# Nanobody mutations against a Streptomyces DUF5753 protein

The target was a DUF5753 domain-containing protein from Streptomyces.

Target sequence: MAAENGAGTPGSVIREWQSVLAEPSGVIDPALARAAHANPRLSSLFPLISHGSLQFSRCTRPPWSRDVPSLFRRHDGRFSVIRLLETGESGHRYVGVADTAPEAVALLSAALPEDWGPAIEGAADEL

Starting nanobody, numbered sequentially like the target: EVQLQASGGGFVQPGGSLRLSCAASGYTSDVLLIGWFRQAPGKEREFVSAILLIDPGITYYADSVKGRFTISRDNSKNTVYLQMNSLRAEDTATYYCAPSKRLPGSDRPEAYGYWGQGTQVTVSS

All structures and outcomes here were computed rather than measured in an experiment.

## CDR2 and the target's R74

Introducing D55F and P104A gave a large predicted decline in binding. The binder's D55, in CDR2, had formed a salt bridge with target R74, hydrogen-bonded to target S80 and Y94, and rested against Y94. Phenylalanine can supply neither the charge nor those hydrogen bonds. P104, in CDR3, had only grazed target S50 and H51, so losing the aspartate looked like the bigger problem. The variant could not be placed reliably on the target, leaving no new contacts to inspect, and the starting sequence remained the working design.

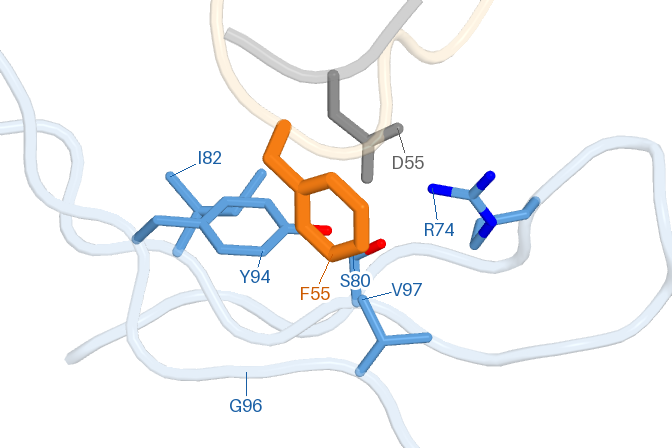
D55F laid onto the earlier pose near target R74, S80 and Y94, with the old side chain gray, the new one orange and target residues blue. Here and below, any dashes link polar atoms that lie close in one sampled model; the discussion ignores those that don't recur across predictions.

Once D55L and S106T were made, the binder was predicted to grip far more loosely than the working design. Again, no trustworthy pose emerged. Threonine retained the hydroxyl that binder S106 had used to hydrogen-bond to target H51, making it the milder change. Leucine is close to aspartate in shape but has no polar atoms in its side chain, which suggested that filling the space beside target R74 was not enough. Both mutations were dropped.

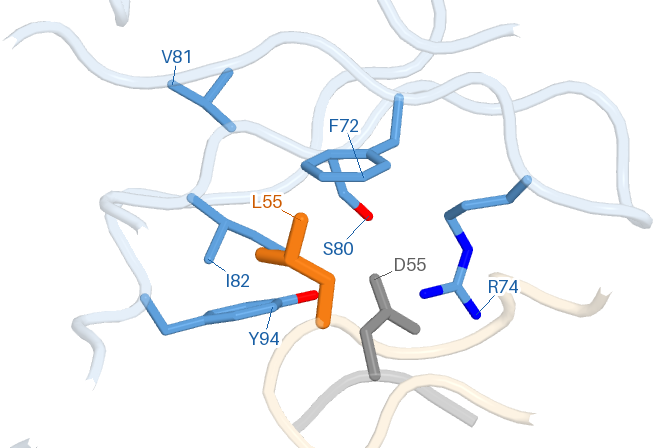
D55L laid onto the earlier pose, with target R74, S80, I82 and Y94.

## The target's H51 and the neighboring contacts

The D107F variant came out at parity in predicted affinity. In CDR3, the aspartate had leaned against target H51, and the phenylalanine did the same. The backbones of binder P104 and G105 also picked up hydrogen bonds to that histidine, with no net benefit. Position 107 apparently did not need its negative charge, but a ring offered no advantage, and D107 stayed.

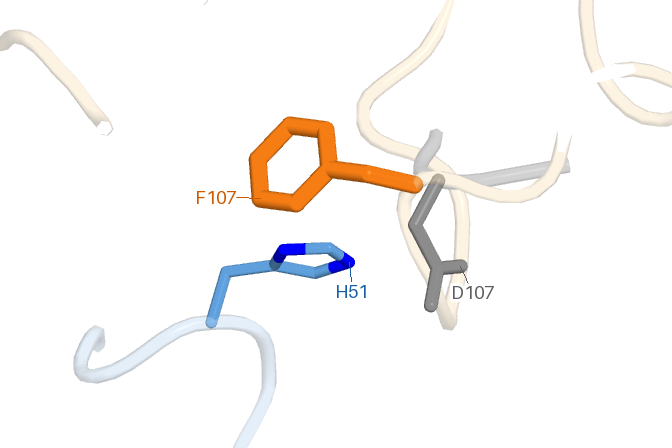
D107F beside target H51.

When the binder took on T59K and S106I, its predicted engagement with the target was enhanced. In CDR2, T59 had made no lasting contact, whereas the longer lysine reached target H75 and lay against it. In CDR3, isoleucine traded the serine's hydrogen bond to target H51 for nonpolar contact with the same residue.

A histidine ring offers a flat face as well as hydrogen-bonding edges, so the carbon chains of lysine and isoleucine were both plausible partners. Their contributions could not be separated, and the pair went into the new working design.

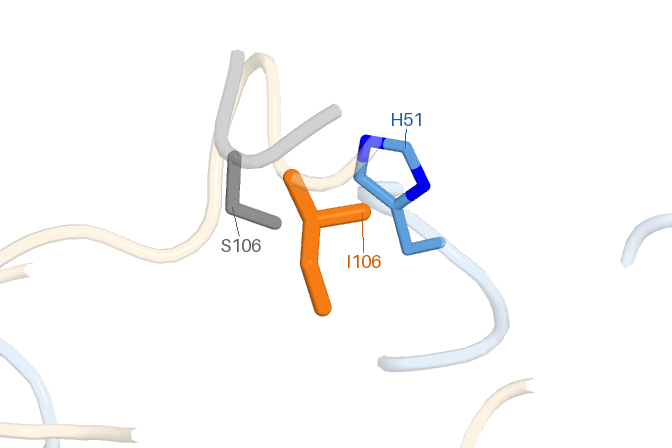
S106I beside target H51.

What D30L and I106H produced was much weaker predicted binding. D30, in CDR1, had had no consistent partner, and the leucine only brushed target L85, E89 and H92. The new histidine at 106 still lay against target H51, but the binder shifted on the target and its K59 lost contact with H75. Either mutation could have driven that movement, and the faint new CDR1 contacts evidently did not make up for it. Neither was kept.

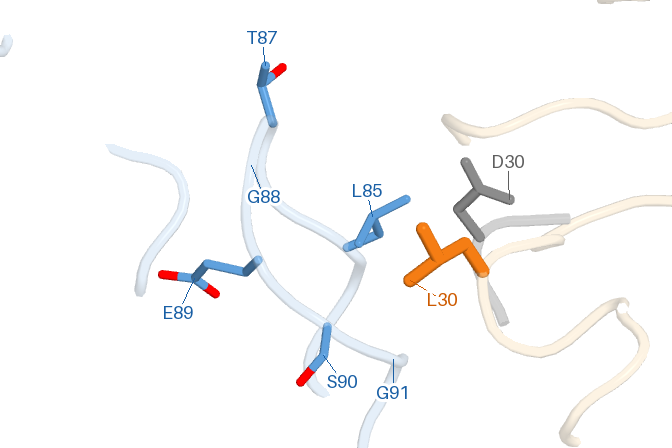
D30L with the target stretch that includes L85, G88, E89 and S90.

A quick pass on I54V and I106S suggested that they hurt binding. Binder I54, in CDR2, had nestled against target I82, R93 and Y94. Valine, shorter by one carbon, kept I82 and met H92 but lost the other two. Serine at 106 recovered its hydrogen bond to target H51, and binder D107 settled against that residue again. Both mutations removed nonpolar surface, a plausible cost that the restored contacts did not cover. The working design kept both isoleucines.

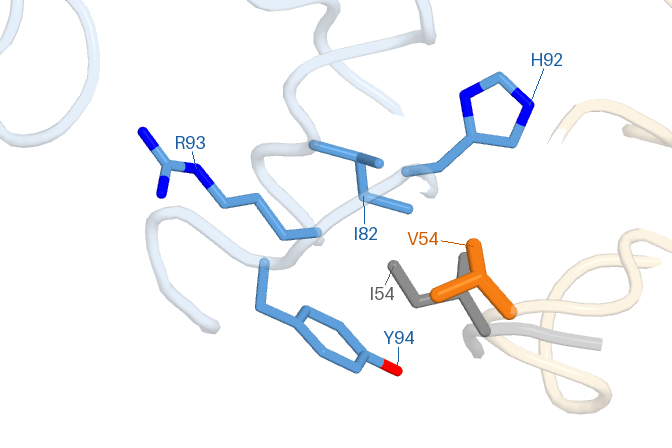
I54V among target I82, H92, R93 and Y94.

## CDR1 and the edges of the interface

Introducing D30T and L32I brought a steep decline in predicted binding. Position 30 had no stable contact as either aspartate or threonine. Binder L32, also in CDR1, had sat against target L84, but the isoleucine ended up against target G52 in a shifted pose. Other binder contacts went too: I54 with target Y94, Y60 with H51, and L103 with L84.

Isoleucine branches closer to the backbone than leucine, which may have altered how the loop sat, although D30T could also have contributed. The pair was discarded.

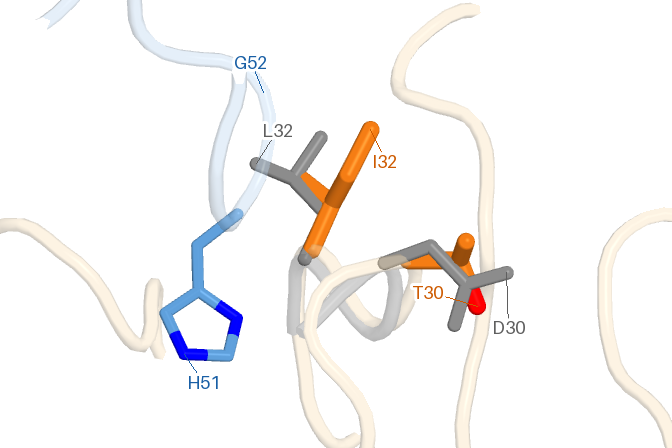
L32I and D30T near target H51 and G52, with the old binder laid onto the new pose.

With K59T and G105S in place, the modelled grip was looser than the working design's. Threonine could only skim target H75, where the lysine had made solid contact. In CDR3, G105 had been in slight contact with target H51, and serine made no persistent contact at all. This supported the idea that a long side chain at 59 was useful, though the loss of a flexible glycine might also have mattered. K59 and G105 stayed.

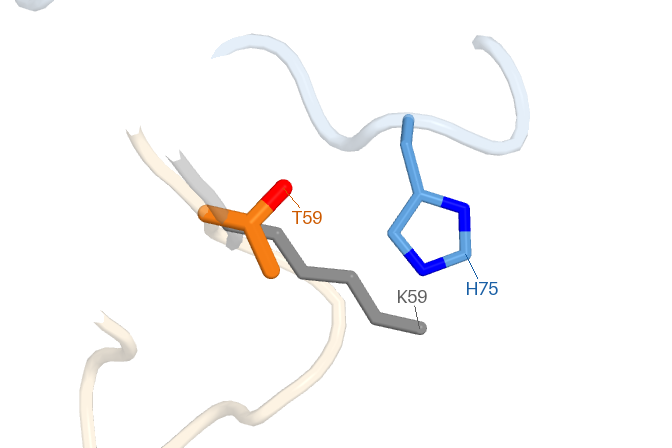
K59T beside target H75.

The variant carrying P104N and I106T was level with the working design in predicted affinity. Asparagine grazed target S50 and H51 just as proline had. Threonine stayed against H51 and added a backbone hydrogen bond to it, and binder L103 gained one as well. Across the interface, however, binder D55 lost its hydrogen bond to target Y94. The gains and the loss may have cancelled, and the fit at 106 seemed open to either of these branched side chains. Neither mutation was carried forward.

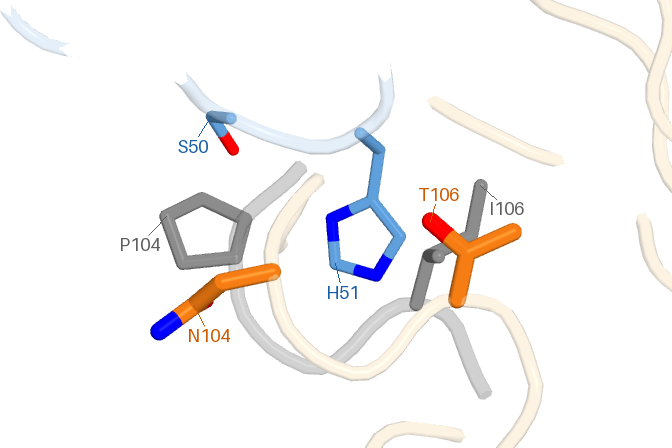
I106T and P104N with target S50 and H51.

When the binder took on S29T and L32Y, its expected engagement was impaired. In CDR1, the backbone of S29 had hydrogen-bonded to target R93, whereas threonine merely brushed target E89. Tyrosine at 32 kept the contact with target L84, hydrogen-bonded to its backbone and reached R93 too. That looked richer than the leucine's arrangement, so the contacts did not clearly explain the decline, unless the lost bond at 29 outweighed it. The working design was unchanged.

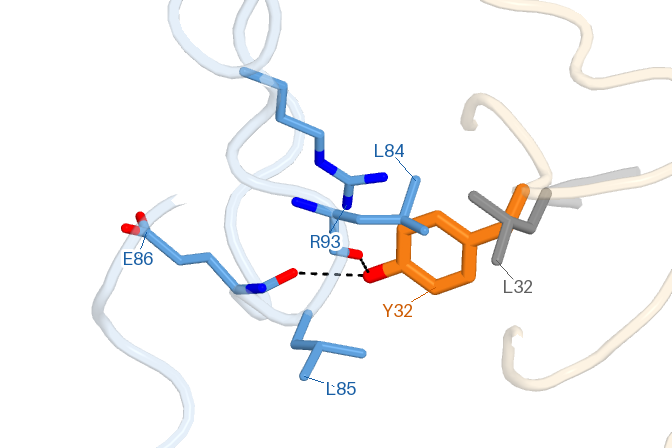
L32Y with target L84, L85, E86 and R93.

## The target's H75 loop and the surface around F72

What G57Q produced was tighter predicted binding. The CDR2 glycine had formed a backbone-to-backbone hydrogen bond with target H75. Glutamine preserved that bond, laid its side chain along target R74 and D76, and hydrogen-bonded to the backbone of D76.

As a lone mutation, it could take the credit. The likely reason was that a long, neutral side chain with a polar tip suited this charged stretch, adding contact without giving up the existing bond. Q57 joined the working design.

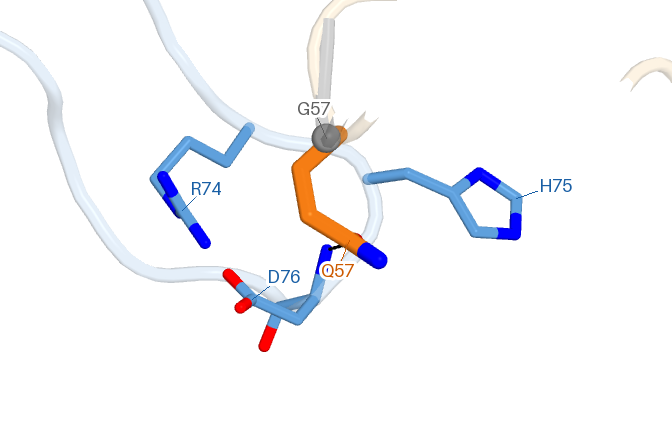
G57Q alongside target R74, H75 and D76.

On a quick pass, L103F and P104A seemed to help binding in the prediction. Binder L103, in CDR3, had rested on target F72 and L84. Phenylalanine kept both and extended to S50, H51 and S53, while the framework residue Y60 gained a hydrogen bond to the backbone of target H51. Alanine at 104 gave up the proline's faint contacts.

The broader ring probably filled this partly hydrophobic surface better, though removing the proline may have helped the loop settle. P104A's presence here also pointed to D55F as the trouble in the first design. Both mutations entered the working design.

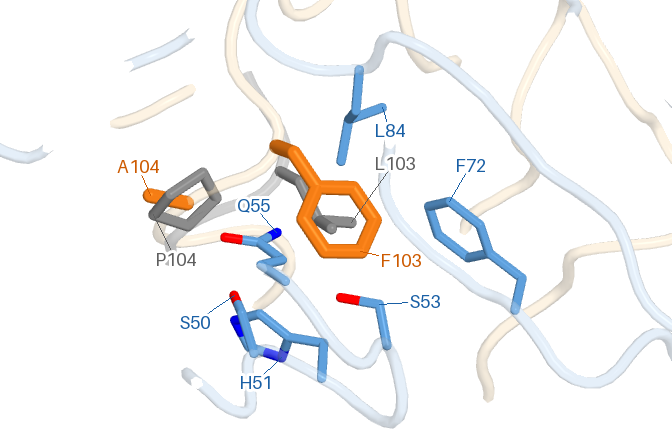
L103F and P104A with target S50, H51, S53, F72 and L84.

Introducing D55M and F103Y led to a sharp predicted decline, and no dependable pose was found. Methionine, though flexible, could not replace the aspartate's salt bridge to target R74 or its hydrogen bonds to S80 and Y94. Tyrosine added a hydroxyl to a ring that had already been closely surrounded by target residues. Every nonpolar replacement of binder D55 had now given this result, so the aspartate was the likelier explanation and tyrosine could not be judged separately. Both were left out.

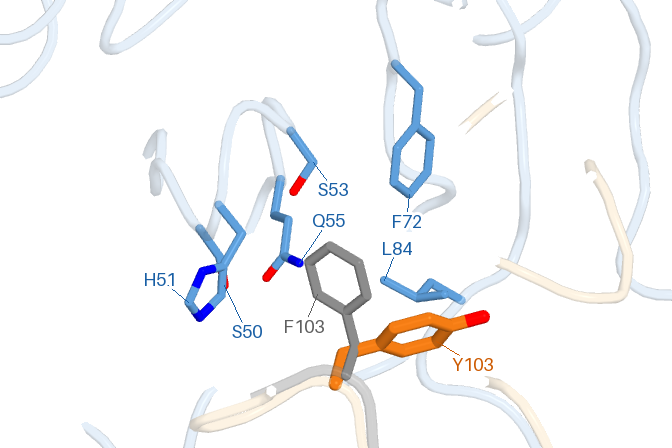
F103Y laid onto the earlier pose, with target S50, H51, S53, F72 and L84.

## The nonpolar contacts of the CDR loops

Once I54V and I58L were made, the binder was predicted to hold on more loosely than the working design. Valine kept target I82 and Y94 but lost R93. Leucine at 58, also in CDR2, retained the isoleucine's contact with target F72 and added R74.

Binder D30 and L32 picked up contacts with target R93, but the binder lost the D55 hydrogen bond to target Y94, the K59 contact with H75 and the Y60 hydrogen bond to H51. Both designs containing V54 had declined, hinting that the full isoleucine helped seat CDR2. The pair was dropped.

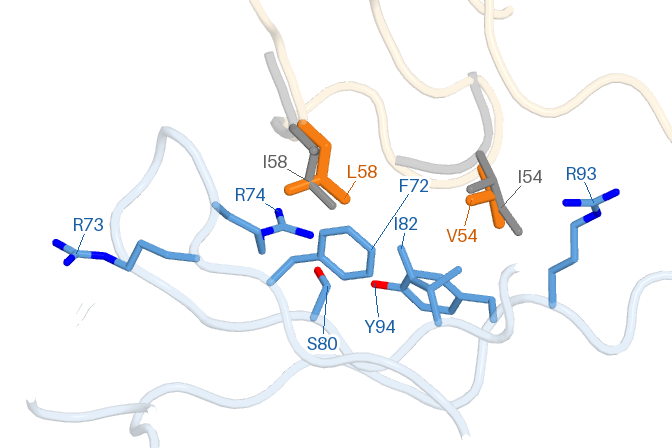
I54V and I58L with target F72, R74, I82, R93 and Y94.

The L32K and F103W variant showed a large loss of predicted affinity. Lysine left target L84 for H92, giving up a leucine-to-leucine contact. Tryptophan kept target F72 and L84 and hydrogen-bonded to S50, but lacked the phenylalanine's close fit against S50, H51 and S53. Binder I54 moved from target R93 to H92, and Y60 lost its hydrogen bond to H51. The indole may have been too bulky, the charge at 32 unwelcome, or both. Neither was adopted.

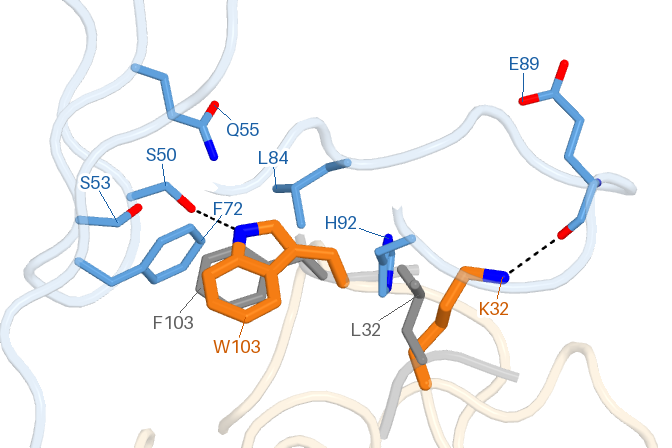
F103W and L32K with target S50, S53, F72, L84 and H92.

When the binder took on S29T and I58L, its predicted engagement was essentially preserved. Position 29 stayed marginal, trading light contact with target S90 and R93 for G91 and H92. Leucine at 58 again touched target F72 and R74. Binder L32 and I54 gained contact with target H92, while Y60 lost its hydrogen bond to H51. Both mutations appeared tolerable, which cast more suspicion on their earlier partners, L32Y and I54V. With no gain, neither was kept.

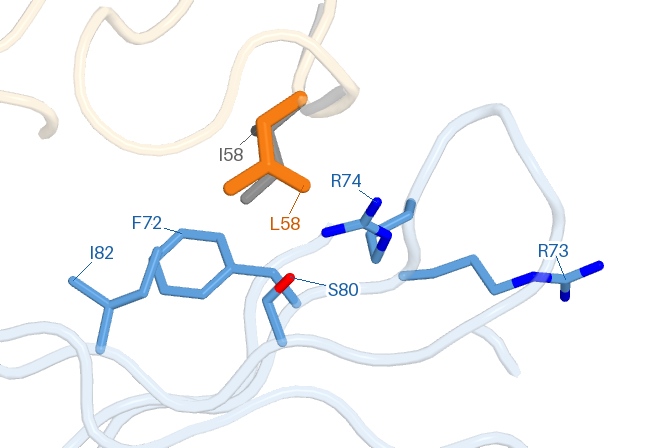
I58L with target F72, R74, S80 and I82.

## What this target wants from a binder

The best design carried G57Q, T59K, L103F, P104A and S106I. It had a confidently modelled interface and was predicted to bind far better than the starting nanobody.

Final sequence: EVQLQASGGGFVQPGGSLRLSCAASGYTSDVLLIGWFRQAPGKEREFVSAILLIDPQIKYYADSVKGRFTISRDNSKNTVYLQMNSLRAEDTATYYCAPSKRFAGIDRPEAYGYWGQGTQVTVSS

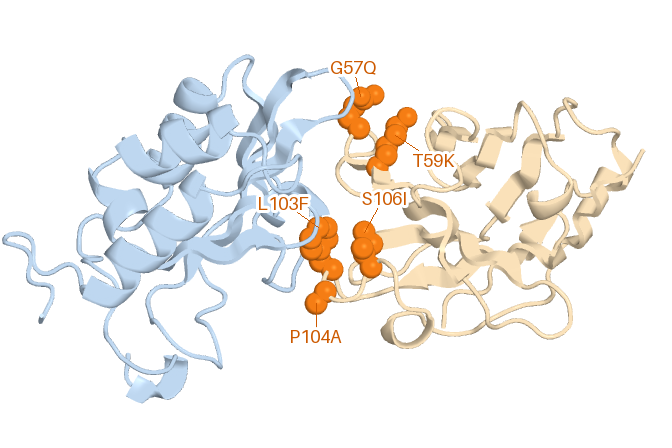
The whole final complex, with the target pale blue, the binder pale orange and the side chains that differ from the start as orange spheres.

The predictions favored a polar anchor in CDR2, with binder D55 facing target R74, S80 and Y94. Beside it, they favored glutamine at 57 along target R74 to D76 and a long side chain, lysine, at 59 against H75. Of these, only the glutamine's benefit was shown in isolation.

Around that anchor they favored well-fitted nonpolar side chains: I54 against target I82, R93 and Y94, isoleucine or leucine at 58 against F72, and L32 and L52 against L84. Phenylalanine at 103 spanned the surface from target H51 to F72 and L84, while binder Y60 and I106 also held H51. Positions 104 and 107 were more forgiving, and threonine was tolerated at 106.

The clearest thing to avoid was a nonpolar residue at 55. Designs that shortened 54 or 59, replaced D30 or L32, or enlarged F103 also fared worse, though each carried a second mutation. Extra hydrogen bonds alone did not ensure a predicted gain, and the designs that advanced broadened their contact while leaving the anchor intact.